User: A tryptophan in a loop is the most distinctive residue of this site on a Streptomyces beta/gamma crystallin 'Greek key' domain-containing protein. How does the starting antibody Fv engage it?

Target: MLAFAVLGGPTPAQAGGQGSSNFYENANFGGYTIPVSGSGGTCINLASNWHNRISSIKYNTSKVHLYSLPNCWQESGYPDQSYTAYEVPYVGDQMNDRAKSFRIW

Starting Fv: VH: QITLKESGPTLVKPTQTLTLTCTFSGFSLDEEDVQVSWIRQPPGKALEWLASIDSEDIKYNNPSLKSRLTVTKDTSKNQVVLTMTNMDPVDTATYYCARLLVVEGSNAEFDVWGQGTLVTVSS VL: DIQMTQSPSSLSTSVGDRVTITCRASQGISNNLAWYQQKPGKAPKLLIYAASNLQSGVASRFSGSGSGTDFTFTISSLQPEDVATYFCQQSYNPPLTFGQGTKLEIK

This is the structural model for those sequences.
Amino acid sequence: MLAFAVLGGPTPAQAGGQGSSNFYENANFGGYTIPVSGSGGTCINLASNWHNRISSIKYNTSKVHLYSLPNCWQESGYPDQSYTAYEVPYVGDQMNDRAKSFRIW
Amino acid sequence: QITLKESGPTLVKPTQTLTLTCTFSGFSLDEEDVQVSWIRQPPGKALEWLASIDSEDIKYNNPSLKSRLTVTKDTSKNQVVLTMTNMDPVDTATYYCARLLVVEGSNAEFDVWGQGTLVTVSS
Amino acid sequence: DIQMTQSPSSLSTSVGDRVTITCRASQGISNNLAWYQQKPGKAPKLLIYAASNLQSGVASRFSGSGSGTDFTFTISSLQPEDVATYFCQQSYNPPLTFGQGTKLEIK
């Protein structure tokens, strides 16, 4: 349990109901984690050291879409995936270890 | 003070391979939020995006031309190279390189352009 | 591929007039749209990004609006130096595509 979760840099102040989530390196919330937040479905590129690493999602307060290309661009054969559950123990074979960008509401 | 400049042959014969080099200054292709792109404009016609390459060496090719296009970079020389095979007279155009600035969100815009180089393909 | 269709294809008007050019996308592209100005023999110049944001160093008479599929570019008071062709461009998904252009002339 005490694998140190990566605490992101300073957490931005939440602006009245913005979405937040934690992405995990391994399935079942294992490995390193990165906290994320945003609103309105704004596209956010993952930092290069987080490309192709996401396998699970936890503490998800809203809708998250994961994309296999930067800039939330669609890749043929690997469509974006949508996650609304608070816990997602596995992001699925189509997206596992493929995400390069995301949207969060 | 950001500049890009296209160099290469201005005349090629049909079936030959075109190689163009974009040399840029004032930014580095090591930056995560930028790409270098090739765009062409046939005389009197619309702009057509050809290819892009980013800091992570991810390459984007126009599907209509992807079997003919290769884009590579040399970040130590601030250069991006376009190779286009099997040239045809319909490929006569001004070829530009440009910086594609990718900002927060999925917005990507060509904020700085080279002056362009006219490449004529004649039989 | 996302098709970008501009209207009108050409426009002739007087100095001081308000100019409106529209751009329609073949599918929703959110606000992922830019506007460019191209003068004869020159490379395009970015004017508007993210549908409505004015690029640094661009005159305030230029503006953009819209989202989804319908976008509008406006020059509030046409100046002689605004004679050019204007293009929209989507960045929602590759291939990046441009409108066919609107040629703007002064009477």

Reply: Heavy-chain Y60 and light-chain P94 and L96 surround that tryptophan, W73, and light-chain S91 makes a backbone hydrogen bond to it. Numbering is sequential along each chain, and residues without a chain label are the target's. All structures and binding effects here are computed from a model's assessment of the interface, not measured.

User: What about heavy-chain E56->R, G105->E and S106->E?

Reply: The originals only graze the target: the glutamate at S48 and H51, the glycine at C43, and the serine at C43, N71, W73 and R103. The variant is strongly disfavored by the calculation. No reliable pose emerges, so contacts cannot explain why.

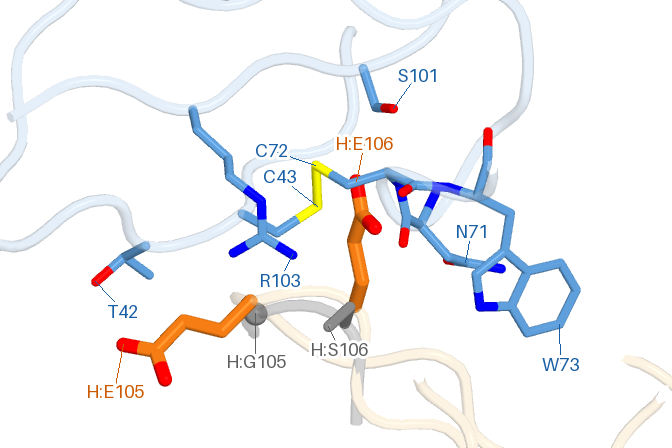
Heavy-chain S106->E and G105->E are overlaid on the parent's pose near C43, W73 and R103, with old side chains gray, new ones orange and target residues blue. Here and below, any dashes link polar atoms that lie close in one sampled model; a bond that most other predictions lack is treated as absent in the text.

User: And heavy-chain E56->N and E104->W with light-chain N93->M?

Reply: The first glutamate skims S48 and H51 and the second C43, while light-chain N93 hydrogen-bonds to the Q74 backbone. This set is predicted to weaken binding greatly. Its placement is uncertain, though methionine could not supply that side-chain bond.

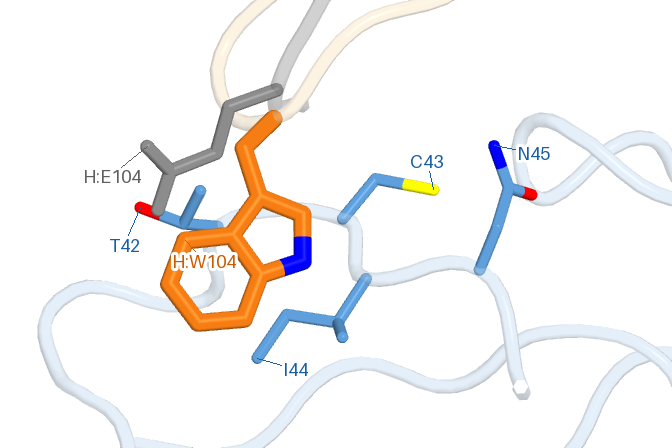
Heavy-chain E104->W is shown with T42, C43, I44 and N45.

User: What does light-chain N32->E do alone?

Reply: This CDR-L1 asparagine has no steady partner. The replacement is predicted to strengthen binding, and the variant becomes the parent for further changes. The glutamate forms a salt bridge with R103 on a target strand, the likely reason. The pose also shifts, pairing heavy-chain E56 with K100 and moving heavy-chain I58 onto L69.

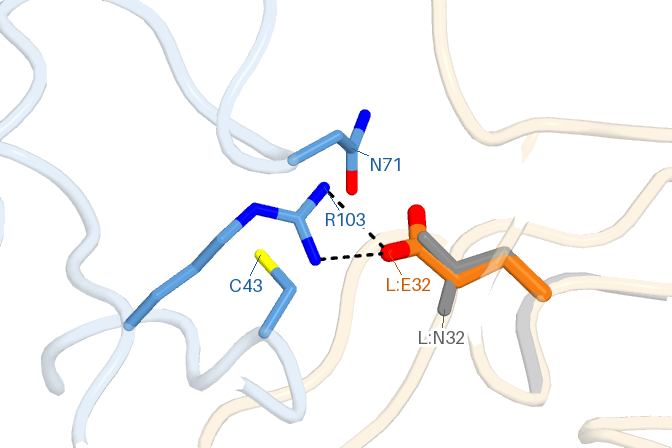
Light-chain N32->E appears near C43, N71 and R103, with the old binder overlaid on the new pose.

User: How about heavy-chain G105->M with light-chain S30->D and L96->D?

Reply: The glycine brushes I44 and N45, the serine brushes G41, T42 and R103, and the leucine rests against W73. The variant is far inferior by the score and has no dependable pose. Putting a charge against the tryptophan ring is one plausible cost.

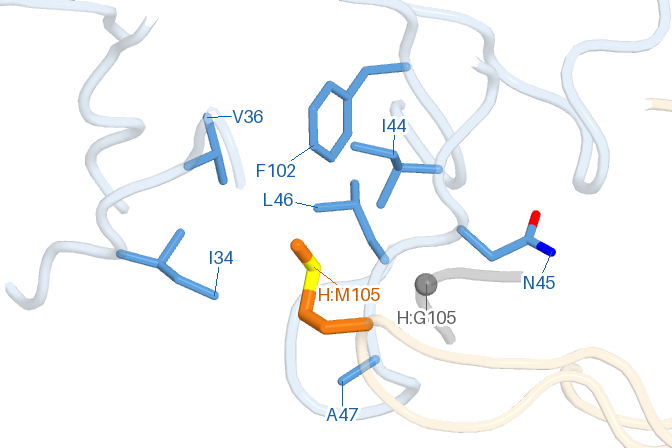
Heavy-chain G105->M is shown with I44, N45 and L46.

User: Heavy-chain I58->N with light-chain S30->L and E32->S?

Reply: The isoleucine lies against L69 and Y78, the serine grazes G41, T42 and R103, and the glutamate pairs with R103. The calculation heavily disfavors this combination. The salt bridge disappears, and the asparagine only skims Y78 and K100. Both losses probably matter, despite a new hydrogen bond from heavy-chain E56 to H51.

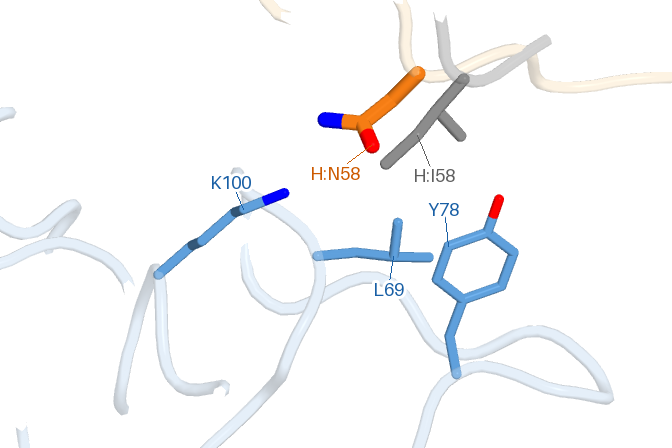
Heavy-chain I58->N is shown with L69, Y78 and K100.

User: What happens with heavy-chain D33->N, L101->G and A108->P?

Reply: Only the alanine, in CDR-H3, has a steady contact, with N71. The variant is superior by the score and becomes the parent. The proline touches both N71 and W73, the asparagine hydrogen-bonds to N45, and the glycine has no partner. Heavy-chain Q35 also reaches W73. Fuller enclosure of the tryptophan may help, but no single replacement can take the credit.

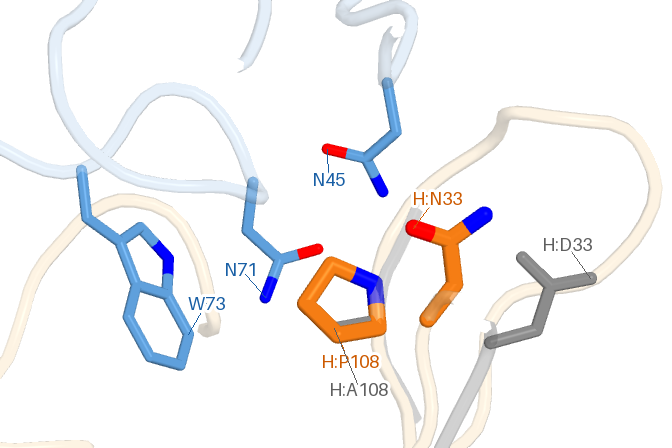
Heavy-chain A108->P and D33->N appear near N45, N71 and W73, with the old binder overlaid on the new pose.

User: And heavy-chain S106->F?

Reply: The serine just brushes C43. The score is essentially unchanged, so the parent stays. The phenylalanine finds no lasting contact, suggesting that its extra hydrophobic surface goes unused.

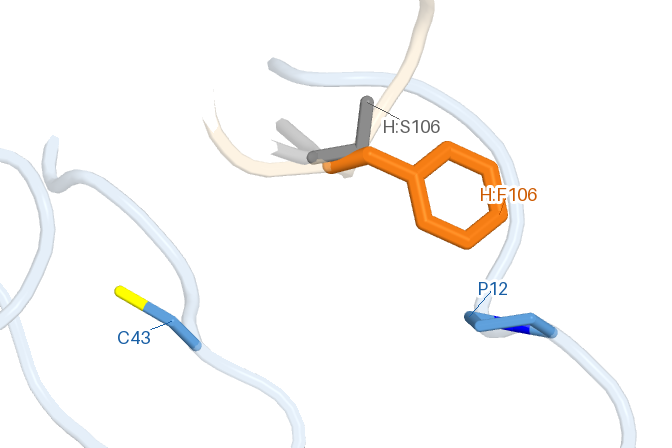
Heavy-chain S106->F is shown with P12 and C43.

User: What about heavy-chain L100->W with light-chain S91->R and N93->L?

Reply: The leucine touches W73, the serine's backbone bonds to W73, and the asparagine bonds to the Q74 backbone. Binding is predicted to weaken sharply. In a shifted pose, the new tryptophan meets N71 and W73 and the arginine keeps the backbone bond, but the Q74 bond is lost. Crowding may add to that loss, since heavy-chain Q35 leaves W73.

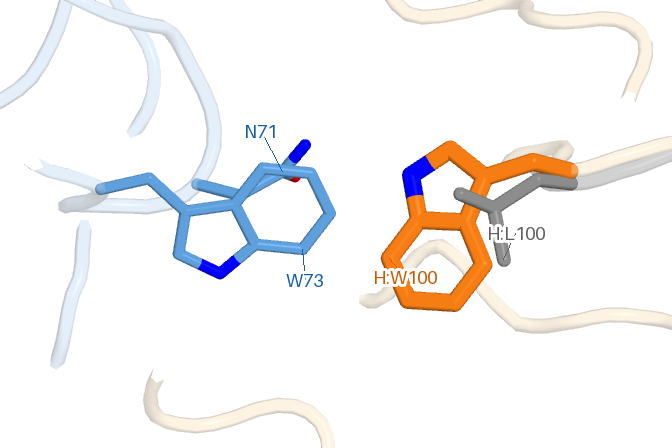
Heavy-chain L100->W is shown with N71 and W73.

User: Heavy-chain E56->Y and I58->F with light-chain S30->P?

Reply: In this parent, the glutamate hydrogen-bonds to H51, the isoleucine contacts L69 and K100, and the serine skims G40 and R103. The variant is markedly inferior by the score. The tyrosine settles on A47 and S48 and the phenylalanine on P70 and K100, while the proline has no partner. The pose moves, perhaps because two added rings fit CDR-H2's space poorly.

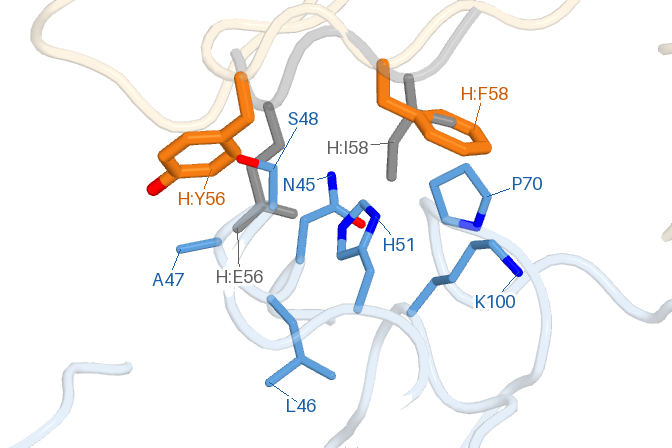
Heavy-chain I58->F and E56->Y appear near S48, H51, P70 and K100, with the old binder overlaid on the new pose.

User: How do heavy-chain E32->M and Y60->N fare with light-chain L96->N?

Reply: The glutamate touches A47 and hydrogen-bonds to S48, the tyrosine covers L69 and W73, and the leucine also meets W73. They are strongly disfavored by the calculation, with no trustworthy pose. Two small polar side chains probably cover the tryptophan poorly.

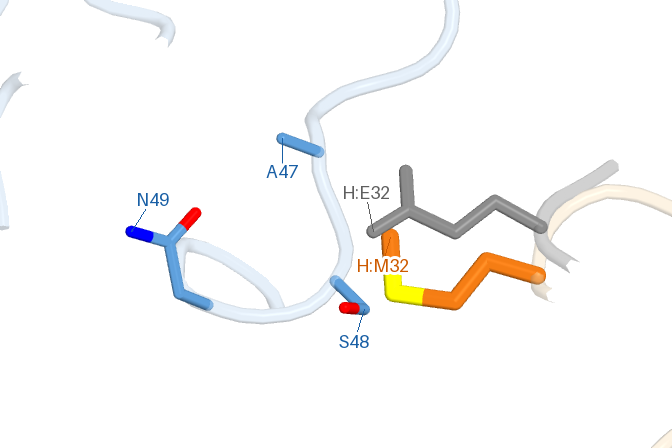
Heavy-chain E32->M is overlaid on the parent's pose near A47, S48 and N49.

User: And heavy-chain Y60->F and L100->D with light-chain P94->L?

Reply: All three originals contact W73, and the tyrosine also touches L69. Predicted binding is much weaker. The phenylalanine and the new leucine stay against W73, but the aspartate does not. That makes heavy-chain L100->D the leading suspect, though it is not isolated.

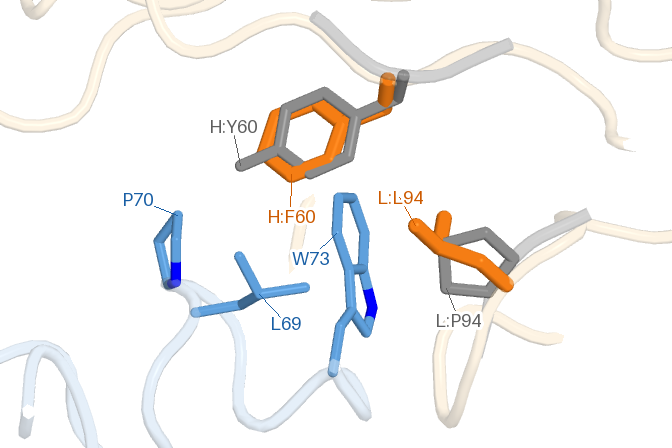
Heavy-chain Y60->F and light-chain P94->L are shown with L69, P70 and W73.

User: Heavy-chain Q35->P and Y60->P with light-chain Y92->K?

Reply: The glutamine meets W73, heavy-chain Y60 spans L69 and W73, and light-chain Y92 leans on R103. The variant is far inferior by the score. Of those contacts, only that between heavy-chain position 60 and W73 survives, and heavy-chain E32 loses its bonds to S48. The prolines may distort the backbone, and lysine is an unlikely partner for arginine.

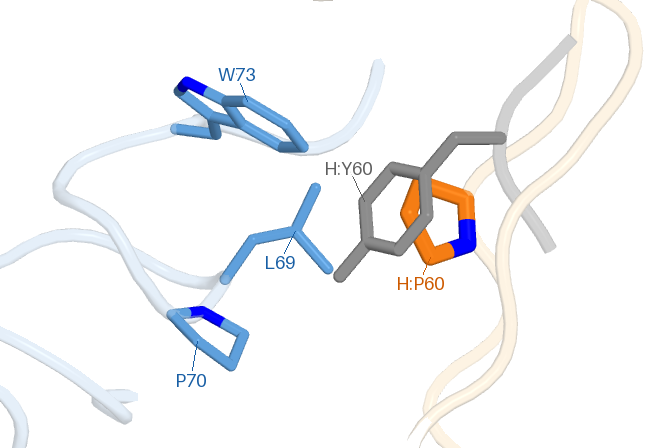
Heavy-chain Y60->P is shown with L69, P70 and W73.

User: What does light-chain N93->S do alone?

Reply: This CDR-L3 asparagine rests against Q74 and bonds to its backbone. The replacement is predicted to weaken binding. Serine merely grazes W73, so although polar, it is apparently too short to keep the bond.

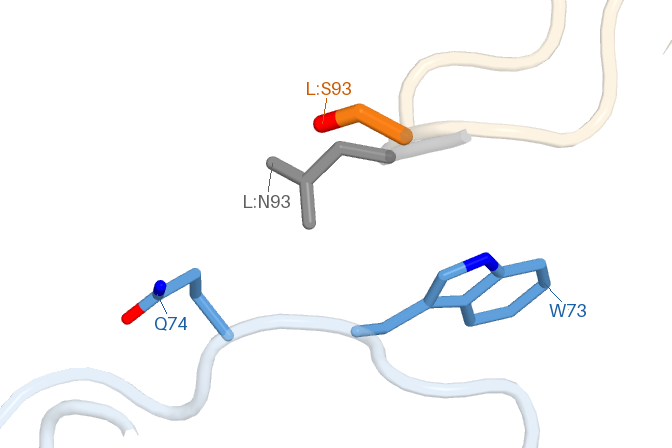
Light-chain N93->S is shown with W73 and Q74.

User: What about heavy-chain E32->L, S55->D and E104->D?

Reply: Heavy-chain E32 touches A47 and hydrogen-bonds to S48, while the other two lack steady partners. The calculation favors this variant, which becomes the parent. Leucine sits against the helical S48 without those bonds, neither aspartate finds a partner, and heavy-chain N33 no longer lies against N45. The contacts do not explain the gain.

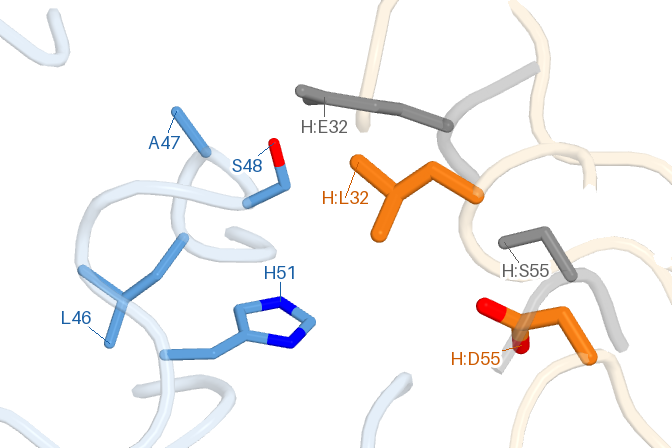
Heavy-chain E32->L and S55->D are shown with A47, S48 and H51.

User: Heavy-chain L32->M and L100->F with light-chain E32->R?

Reply: The leucines contact S48 and W73 respectively, and the glutamate pairs with R103. The set is predicted to weaken binding greatly. Methionine moves to A47 and phenylalanine keeps W73. The arginine reaches C43 and the N71 backbone but places positive charge near R103, a likely penalty. Heavy-chain E56 also loses its salt bridge to K100.

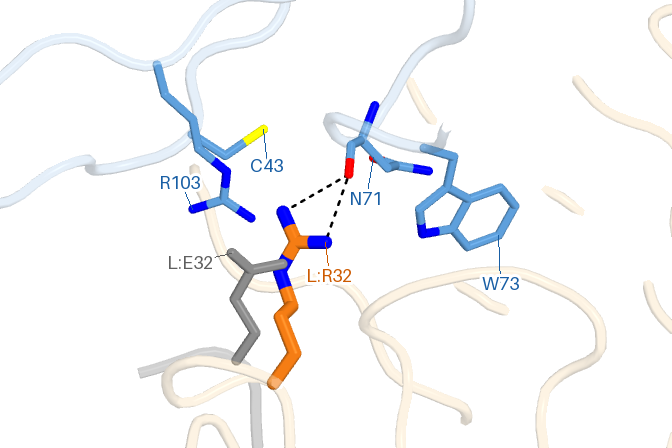
Light-chain E32->R is shown with C43, N71, W73 and R103.

User: And heavy-chain V102->I and P108->A with light-chain E32->N?

Reply: The valine skims N45 and N71, the proline contacts N71, and the glutamate pairs with R103. The calculation strongly disfavors the variant. As the pose shifts, isoleucine reaches C43 and alanine keeps N71, but asparagine only brushes R103. The salt bridges to R103 and K100 both vanish, which probably accounts for much of the drop.

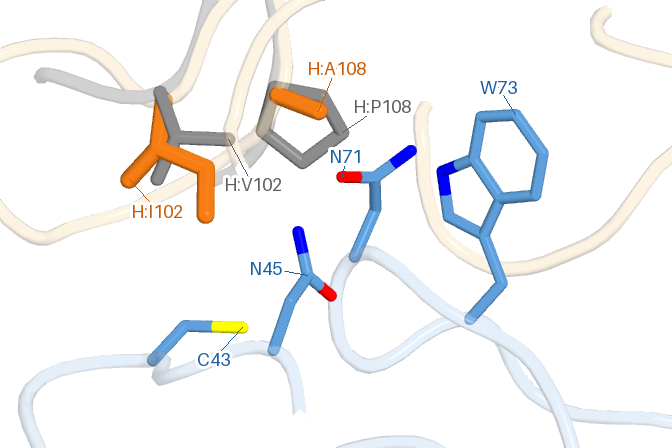
Heavy-chain V102->I and P108->A appear near C43, N45, N71 and W73, with the old binder overlaid on the new pose.

User: Which design is best overall?

Reply: It carries light-chain N32->E and heavy-chain E32->L, D33->N, S55->D, L101->G, E104->D and A108->P. It is far superior to the start by the score, and its interface is predicted with confidence.

Final Fv: VH: QITLKESGPTLVKPTQTLTLTCTFSGFSLDELNVQVSWIRQPPGKALEWLASIDDEDIKYNNPSLKSRLTVTKDTSKNQVVLTMTNMDPVDTATYYCARLGVVDGSNPEFDVWGQGTLVTVSS VL: DIQMTQSPSSLSTSVGDRVTITCRASQGISNELAWYQQKPGKAPKLLIYAASNLQSGVASRFSGSGSGTDFTFTISSLQPEDVATYFCQQSYNPPLTFGQGTKLEIK

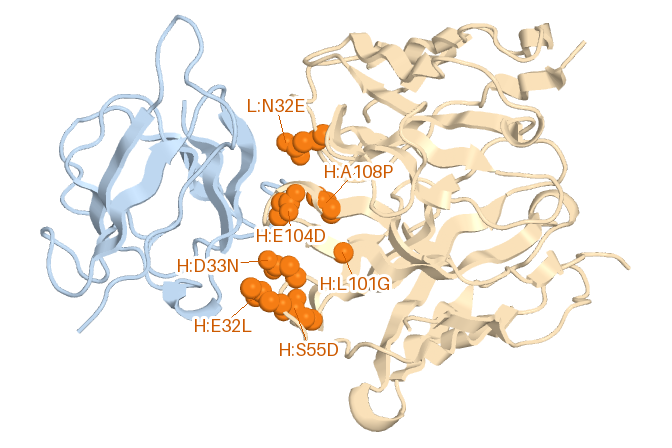
The whole final complex shows the target in pale blue and the binder in pale orange, with side chains that differ from the start as orange spheres.

User: So what does this target want from a binder?

Reply: The predictions favor an uncharged, largely hydrophobic pocket for W73, built from heavy-chain Q35, Y60 and L100 and light-chain P94 and L96, with a backbone bond from light-chain S91. Single replacements give the clearest support to glutamate at light-chain 32, facing R103, and asparagine at light-chain 93, reaching the Q74 backbone.

Around these, the favored design pairs acidic heavy-chain E56 with K100 and sets aromatic light-chain Y92 against R103. Nonpolar heavy-chain side chains complete the interface: heavy-chain I58 on L69 and Y78, heavy-chain P108 on N71 and heavy-chain L32 on S48.

The predictions argue against charges or small polar residues replacing the pocket's hydrophobic ones, positive charge beside R103, added rings at heavy-chain 56, 58 and 100, and prolines at heavy-chain 35 and 60. These cautions come from combined replacements, so each remains an inference.